The site on this DUF2000 domain-containing protein from Acinetobacter poses a mixed chemical problem. Much of it is loop, with leucines and other nonpolar side chains lying among lysines and small polar residues, so a binder has to accommodate charge, greasy surface and peptide backbone together.

The target sequence is: MDINNLKAVIIVDEELPSGVITNTAAILGMSLGKKYPEIVGRNLINKDQEMHEGITIIGLPILSADKDKLKNIRENAKEYKNQIFEVNVLNLTRVTRSYEEYAEKLEQISNQDLEYQGILLCGEKKAINKLTGNLSLFK

The starting minibinder, 92 residues long, is: QTAAEEAEDEAFDALDEIENNFNFLPEEFQEKFLKIPGDAYKKVRKLLSKDGYLSEEVVQKALKAAKEQLKVFKEIMEEAEEEEEEEEEEEQ

Computed backbone of the complex, before any changes:
Amino acid sequence: MDINNLKAVIIVDEELPSGVITNTAAILGMSLGKKYPEIVGRNLINKDQEMHEGITIIGLPILSADKDKLKNIRENAKEYKNQIFEVNVLNLTRVTRSYEEYAEKLEQISNQDLEYQGILLCGEKKAINKLTGNLSLFK
Amino acid sequence: QTAAEEAEDEAFDALDEIENNFNFLPEEFQEKFLKIPGDAYKKVRKLLSKDGYLSEEVVQKALKAAKEQLKVFKEIMEEAEEEEEEEEEEEQ
């Protein structure tokens, strides 16, 4: 994978509370780091030789959407199949207390009833730009 | 790589720079950038993201617009940095 041609974006439902938005973005970033560990850079040192854990070496811009745009983006991303990495956080996080409860509830939800809090897309710049071209910057 | 493809890549690079730095601006400067008339940033991004063939003339026009948006964004970033420096000096 060519890091120089890689783009990642996080898309959030701008109408959610800020705590939900920030938590959603953090969760999405963790999945990205697992999928592409090379995005996390080497550990760094300061003037006093104190070590700082590495962080992302690529940008992670945050874009705004609403529920409907997030759903459309998810459907459009399916057409890219294995060309891009997609991960999402559903509104289920707000009504479940564990990963296993989330999984159980998800098994009972049809595609048409999915509601997204946020989506991360990562892949070739042109593909990501094409999928996200109608979105605004998150304020 | 064609001249059109190079121009398209350069236009997206300009927009990427805005996107990667926008969230680090203080809110008042974010709002200042977003008040640019005609949703210029969004329109350029949407144009470059269309499916199908874009003529070299359309891509060059989009590149010029993307560069203008980046220039305006950089001026706003410089303004924000100057305000922080003034506040730090006043607190000392």

All structures and binding outcomes here are computed, not measured. Each mutant is built on the best design so far, called the reference, and compared with it. Residues belong to the binder unless marked as the target's.

The likely effect of Tyr41 to Val, Arg45 to Phe and Ser49 to Thr is that predicted binding gets weaker. These substitutions in helix 2 remove an aromatic ring, replace a positive charge with another ring and add a branch to a small side chain. Neither this mutant nor the starting design can be placed reliably on the target, so contacts cannot explain the loss. The starting design remains the reference.

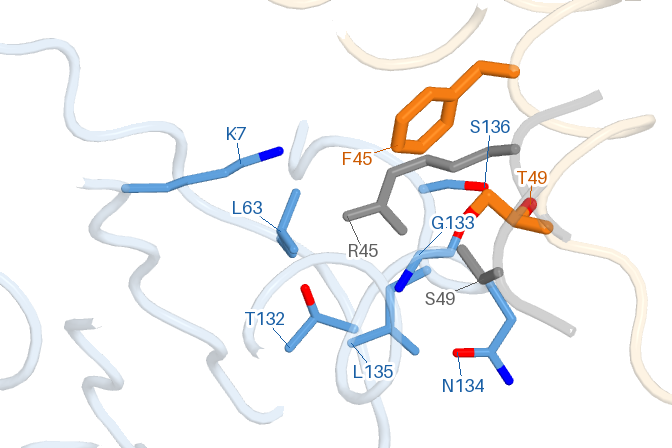
Arg45 to Phe and Ser49 to Thr near target Lys7, Leu63 and Thr132 through Ser136, with old side chains gray, new ones orange and target residues blue. Dashes in these pictures mark polar contacts in a single prediction; a bond that most other predictions lack is treated as absent in the text.

The Arg45 to Lys mutant shows improved predicted binding. A defined complex now emerges, in which Lys45 hydrogen bonds to target Thr132 and rests against target Gly133, despite the like charge of target Lys7 nearby. Because the substitution preserves charge, the slimmer end of lysine plausibly fits this loop better than arginine's broad guanidinium group. This mutant becomes the reference.

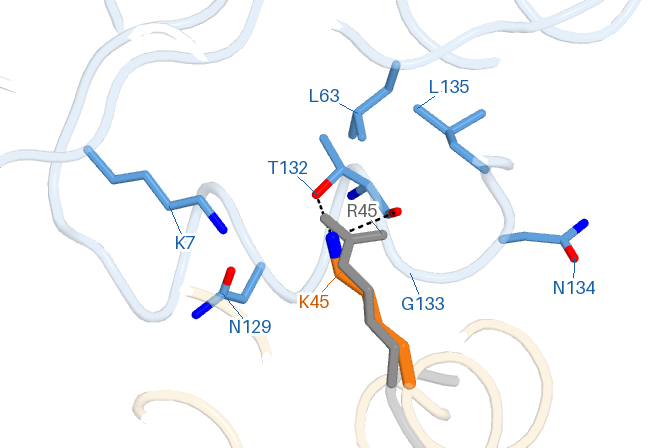
Arg45 to Lys beside target Lys7, Thr132, Gly133 and Leu135.

Phe22 to His, Phe33 to Leu and Lys42 to Asp: a far worse predicted binder. In the reference, Phe22 of helix 1 lies against target Leu137, Phe138 and Lys139, and Phe33 of helix 2 meets the same leucine. Lys42 contacts target Leu135 and hydrogen bonds to target Ser136. The mutant has no dependable placement. Poorer nonpolar cover of the leucine could be responsible, as could the charge reversal.

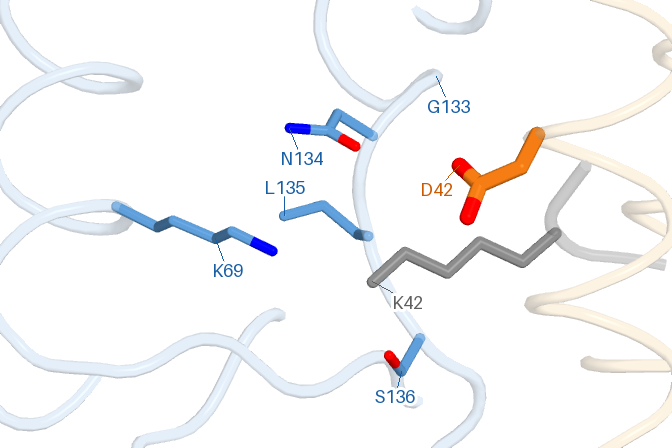
Lys42 to Asp, overlaid on the reference pose, near target Lys69, Leu135 and Ser136.

Consider Asn20 to Phe with Lys46 to Tyr. Relative to the reference, predicted affinity is neither raised nor lowered. Asn20 in helix 1 only grazes target Gly59 through Pro61, whereas Phe20 settles against the proline, but Glu19 loses its own contact there. Tyr46 in helix 2 keeps the contact with target Asn134 and the hydrogen bond to target Gly133, which joins two backbones and needs no particular side chain. Neither substitution is kept.

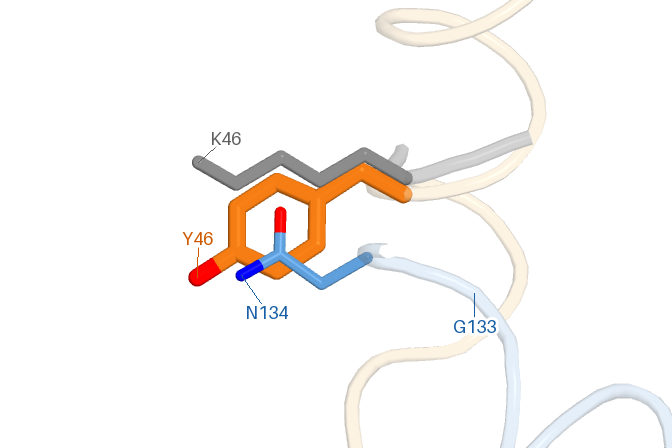
Lys46 to Tyr beside target Gly133 and Asn134.

Between the reference and the mutant carrying Phe22 to Met and Phe33 to Tyr, the better predicted binder is the reference, by a wide margin. Both phenylalanines around target Leu137 are again replaced, and the binding arrangement becomes uncertain, this time with Lys42 intact. Methionine lacks a flat ring and tyrosine adds a polar hydroxyl, so either could disturb a close nonpolar fit.

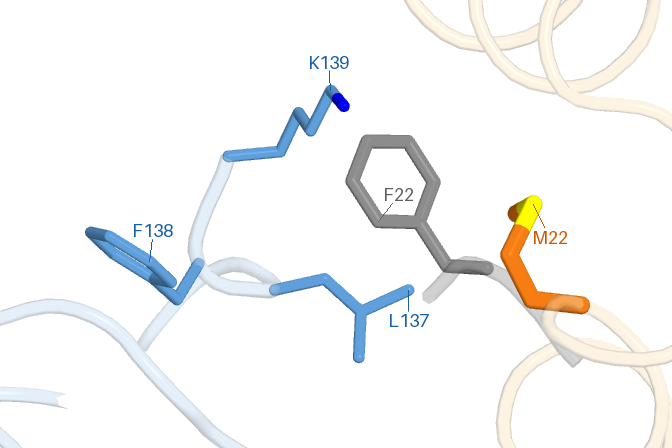
Phe22 to Met beside target Leu137, Phe138 and Lys139.

Mutant Phe12 to Leu, predicted outcome: likely on par with the reference. The smaller side chain in helix 1 still reaches target Asn129. Asp13 and Asp16 gain salt bridges to target Lys125, while Lys45 and Lys46 lose hydrogen bonds to target Thr132 and Gly133. These shifts may offset each other, and Phe12 stays.

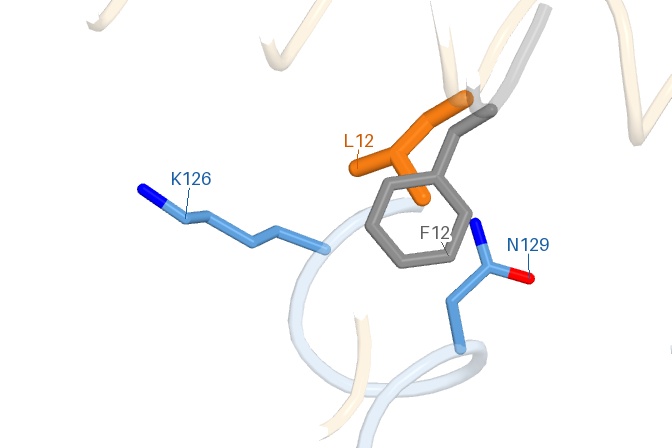
Phe12 to Leu near target Lys126 and Asn129.

The likely effect of Asn23 to Gln, Glu31 to Asp and Ser49 to Ala is that predicted binding gets stronger. Gln23 in helix 1 keeps the hydrogen bond to the backbone of target Ile62 but drops the one to target Phe138. In helix 2, Asp31 preserves the salt bridge to target Lys139 and now also lies against that residue, as does Glu27. Ala49 gives up a hydrogen bond to the backbone of target Asn129 while staying against target Gly133. A snugger fit around the lysine may help, though no substitution is tested alone. All three are carried forward.

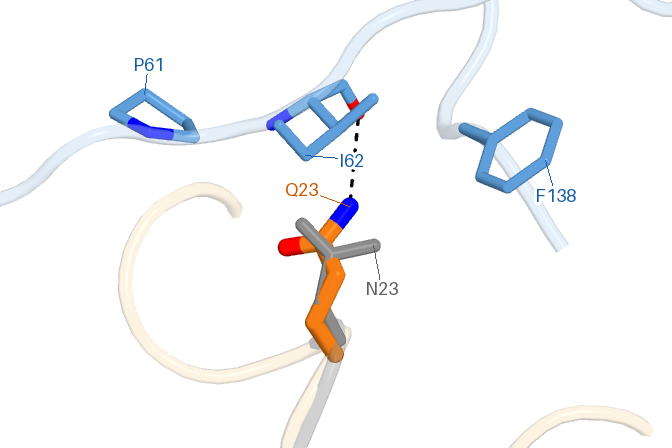
Asn23 to Gln near target Pro61, Ile62 and Phe138.

The mutant with Glu8 to Ile, Phe33 to Tyr and Ala49 to Leu shows sharply reduced predicted binding. No reliable complex emerges. Isoleucine cannot make the salt bridges that Glu8 in helix 1 forms with target Lys126 and Lys130, and leucine may be too bulky where Ala49 meets target Gly133. Tyr33 has now appeared in two large losses, which makes it suspect without isolating it.

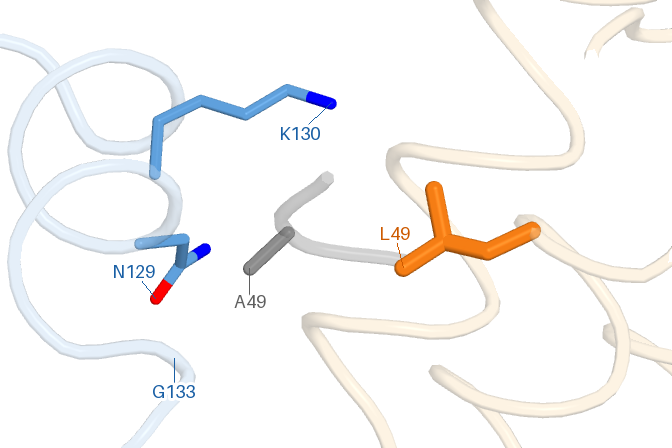
Ala49 to Leu, overlaid on the reference pose, near target Asn129, Lys130 and Gly133.

Lys42 to Asp with Leu48 to Pro: a much worse binder in the prediction. Aspartate might seem suited to a position near target Lys69, but it replaces a lysine that hydrogen bonds to target Ser136. Proline lacks a backbone NH and may distort helix 2 where the backbone of Leu48 bonds to target Lys130. The mutant cannot be positioned with confidence, so both explanations remain inferences.

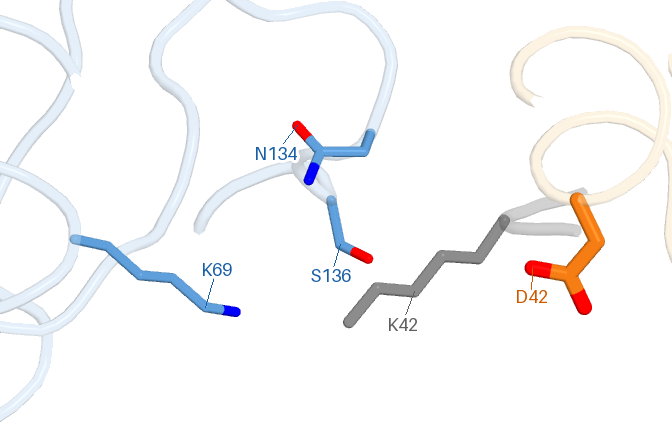
Lys42 to Asp near target Lys69, Asn134 and Ser136.

Consider Phe12 to Ala, Asp16 to Asn and Gln23 to Met, all in helix 1. Predicted affinity is lowered. Ala12 scarcely reaches target Asn129, and Asn16 exchanges a salt bridge with target Lys7 for a hydrogen bond. Met23, lacking an amide, loses the bond to the backbone of target Ile62 and only brushes target Leu60 and Pro61. The helix appears to loosen at several points, and the reference stands.

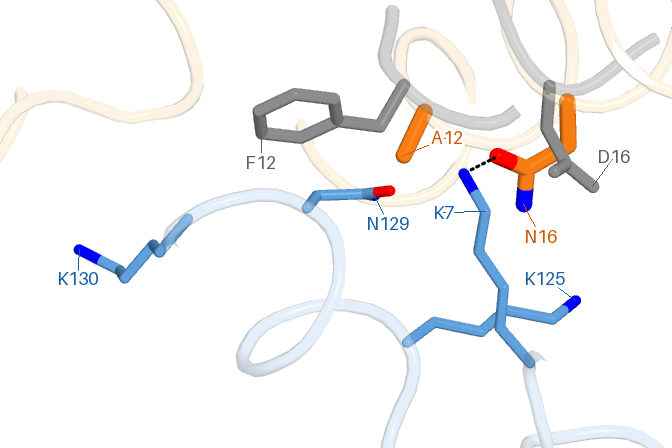
Asp16 to Asn and Phe12 to Ala near target Lys7, Lys125, Asn129 and Lys130.

Of the reference and the mutant with Asp16 to Asn and Lys42 to Leu, the better predicted binder is the mutant. Asn16 again hydrogen bonds to target Lys7, which suggests that the previous loss owes more to its companions. Leu42 lies against target Ser136 instead of hydrogen bonding to it, and removes a positive charge near target Lys69, possibly easing repulsion. Asp9 and Asp13 gain salt bridges to target Lys126 and Lys125, respectively, while Glu8 loses its bridge to target Lys126. Both substitutions enter the reference.

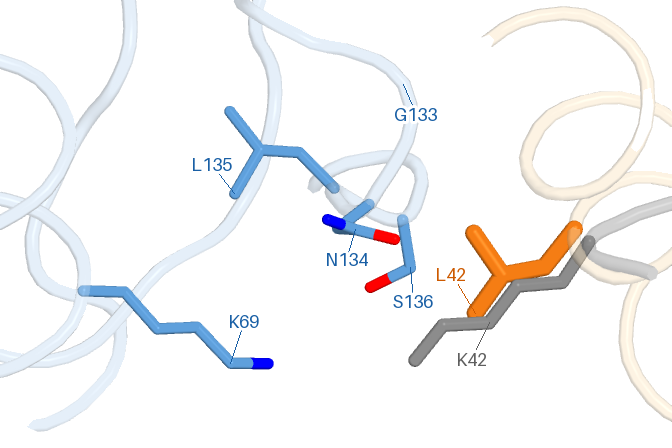
Lys42 to Leu near target Lys69 and Gly133 through Ser136.

Mutant Phe22 to Trp with Ala49 to Lys, predicted outcome: likely far looser than the reference. Both side chains grow where the reference already touches the target, with Phe22 against target Leu137 and Lys139 and Ala49 against target Gly133. Crowding could explain why no clear binding mode remains, and Lys49 also brings positive charge toward a lysine-rich surface.

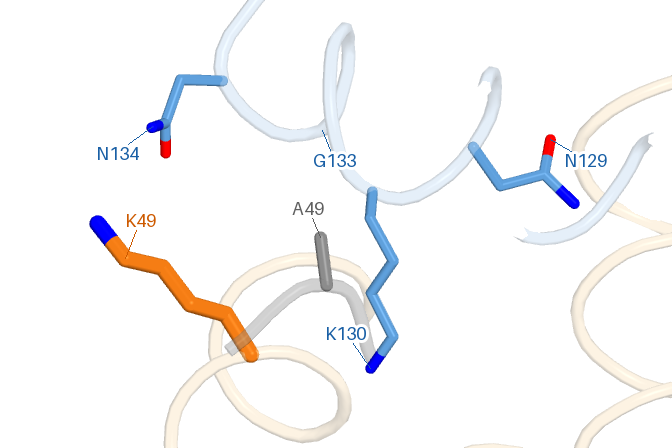
Ala49 to Lys, overlaid on the reference pose, near target Asn129, Lys130, Gly133 and Asn134.

The likely effect of Gln30 to Phe with Lys45 to Ile is that predicted binding gets much weaker. Gln30 in helix 2 makes only glancing contact with target Lys139, but Lys45 hydrogen bonds to the backbone of target Thr132 and Leu135. An isoleucine side chain cannot donate those bonds, a plausible reason that the complex becomes ill defined, although the new phenylalanine may contribute.

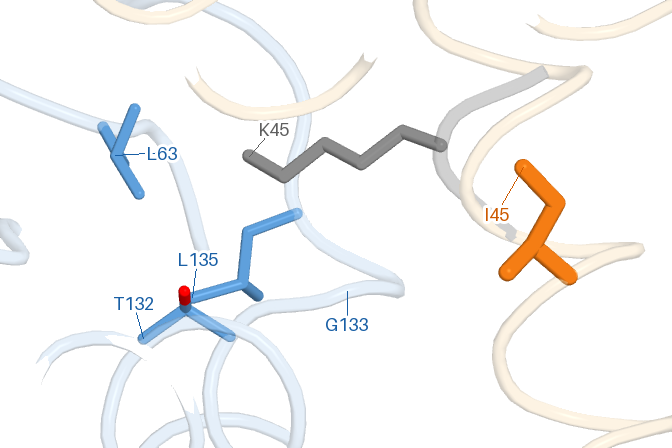
Lys45 to Ile, overlaid on the reference pose, near target Leu63, Thr132, Gly133 and Leu135.

The mutant with Phe12 to Ala and Leu34 to Lys shows reduced predicted binding. Ala12 once more gives up most of the contact with target Asn129. In helix 2, Lys34 trades leucine's contact with target Lys139 for a hydrogen bond to the backbone of target Leu137. That bond apparently fails to repay the lost packing, and neither substitution is kept.

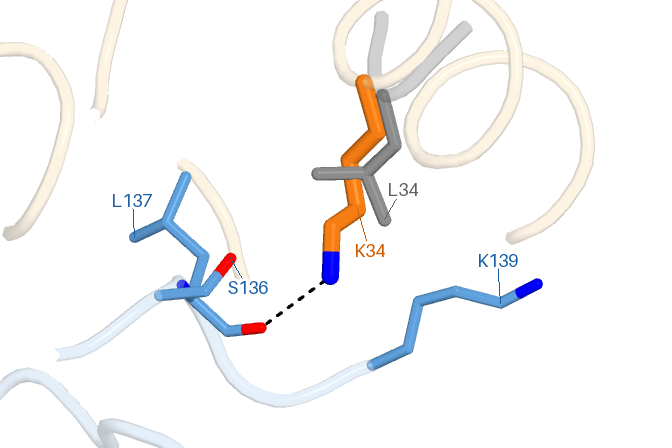
Leu34 to Lys near target Ser136, Leu137 and Lys139.

Phe12 to Trp with Tyr41 to Phe: a better predicted binder. The partners are unchanged, with Trp12 against target Asn129 and Phe41 of helix 2 against target Leu137. The broader indole may cover more surface, and a ring without a hydroxyl may suit the leucine better. The contacts alone do not explain the gain, since Glu8 and Asp13 lose salt bridges and Lys45 loses its bond to target Thr132. This mutant becomes the reference.

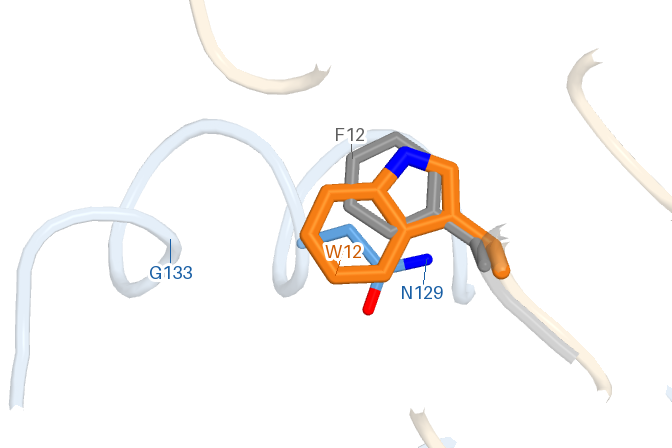
Phe12 to Trp near target Asn129 and Gly133.

Consider Lys50 to Gln with Ile76 to Val. Expected affinity is essentially unchanged. Position 50, in a loop, bonds to target Lys130 through its backbone, and glutamine does the same. Position 76 in helix 3 has no persistent contact with the target in either form. The reference stays as it is.

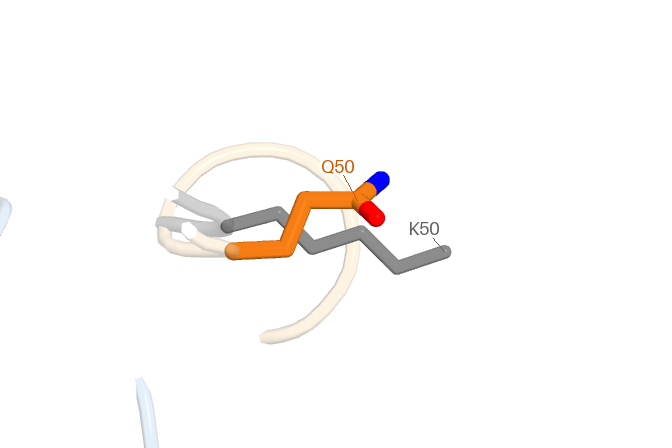
Lys50 to Gln, with no target residue near enough to draw.

Between the reference and the mutant with Phe22 to Leu, Gln23 to Leu and Lys46 to Thr, the prediction favors the reference. Leu22 still meets target Leu137 and Thr46 still meets target Asn134, but Leu23 cannot keep glutamine's hydrogen bond, which in this reference goes to the backbone of target Phe138. Glu27 also loses its salt bridge to target Lys139, and Phe41 parts from target Leu137, suggesting a looser modelled hold on this end of the target.

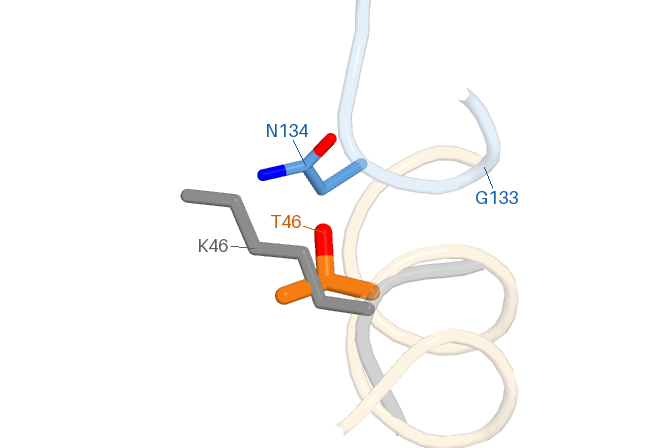
Lys46 to Thr beside target Gly133 and Asn134.

Mutant Pro37 to Ala with Met77 to Gln, predicted outcome: likely tighter than the reference. Neither position touches the target consistently, before or after, so the effect is presumably indirect. Alanine may make helix 2 more regular, or glutamine may alter how helix 3 sits. Elsewhere, Glu19 gains contact with target Leu63 and Ala49 with target Lys130. Both substitutions are carried forward.

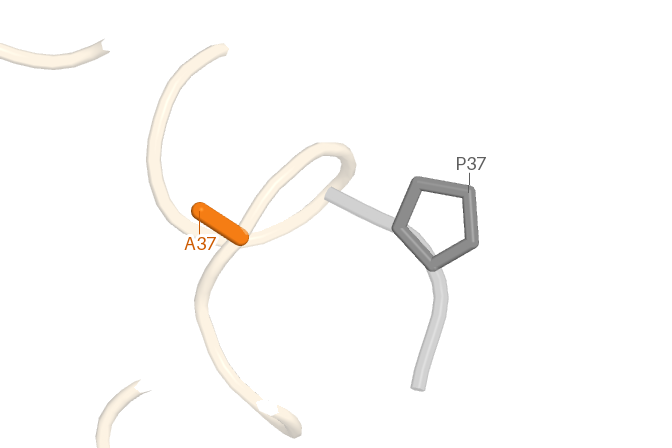
Pro37 to Ala, with the earlier binder overlaid on the mutant's pose and no target residue near enough to draw.

The mutant with Trp12 to Tyr, Glu19 to Thr and Gln30 to Asp shows greatly reduced predicted binding. In the reference, Glu19 of helix 1 forms a salt bridge with target Lys7 while lying against target Pro61, Leu63 and Leu137. Threonine has neither its charge nor its reach. That may be why the mutant finds no convincing placement, although the changes facing target Asn129 and Lys139 cannot be excluded.

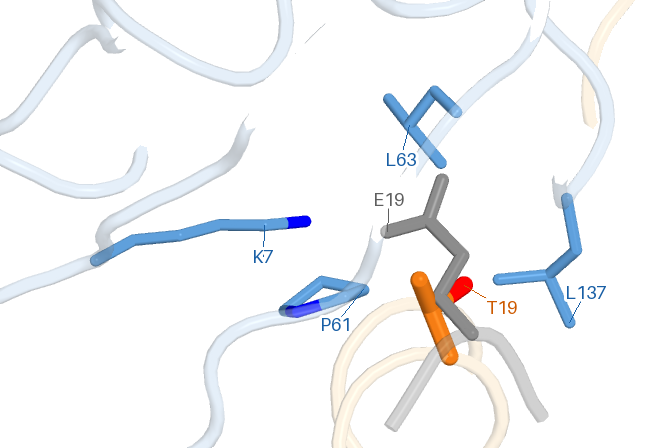
Glu19 to Thr near target Lys7, Pro61, Leu63 and Leu137.

The best design overall is the reference reached with Pro37 to Ala and Met77 to Gln, which also carries Trp12, Asn16, Gln23, Asp31, Phe41, Leu42, Lys45 and Ala49. It is predicted to bind far better than the starting design, with a confidently modelled interface.

Its sequence is: QTAAEEAEDEAWDALNEIENNFQFLPEEFQDKFLKIAGDAFLKVKKLLAKDGYLSEEVVQKALKAAKEQLKVFKEIQEEAEEEEEEEEEEEQ

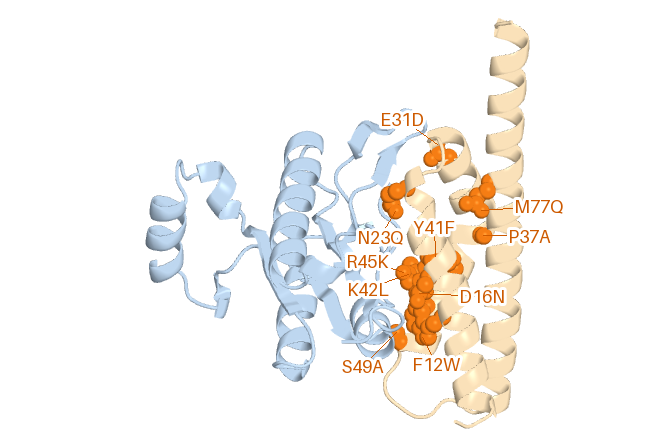
The final complex, with the target pale blue, the binder pale orange and side chains that differ from the start as orange spheres.

The predictions favor a binder whose first two helices surround target Leu137 with the nonpolar rings of Phe22, Phe33 and Phe41. Beside them, they favor side chains that donate hydrogen bonds to the target's backbone: Gln23 toward target Ile62 and Phe138, and Lys45 toward target Leu135. Lysine in place of arginine at 45 is the only gain traced to a single substitution, so the other preferences are less certain.

Position 12 appears to need bulk against target Asn129, position 49 a small side chain against target Gly133, and position 42 does well with an uncharged leucine. The target's lysines are met by acids and amides: Asp9 at target Lys126, Asn16 and the long Glu19 at target Lys7, and Glu27 and Asp31 at target Lys139, with Leu34 alongside. Positions 20, 46 and 50 seem more tolerant.

Judging from mutants that combine several substitutions, the predictions disfavor replacing Phe22 or Phe33, cutting position 12 down to alanine, putting nonpolar side chains at 23 or 45, and enlarging Ala49. They also argue against shortening and neutralizing Glu19, placing aspartate at 42, or introducing proline into helix 2.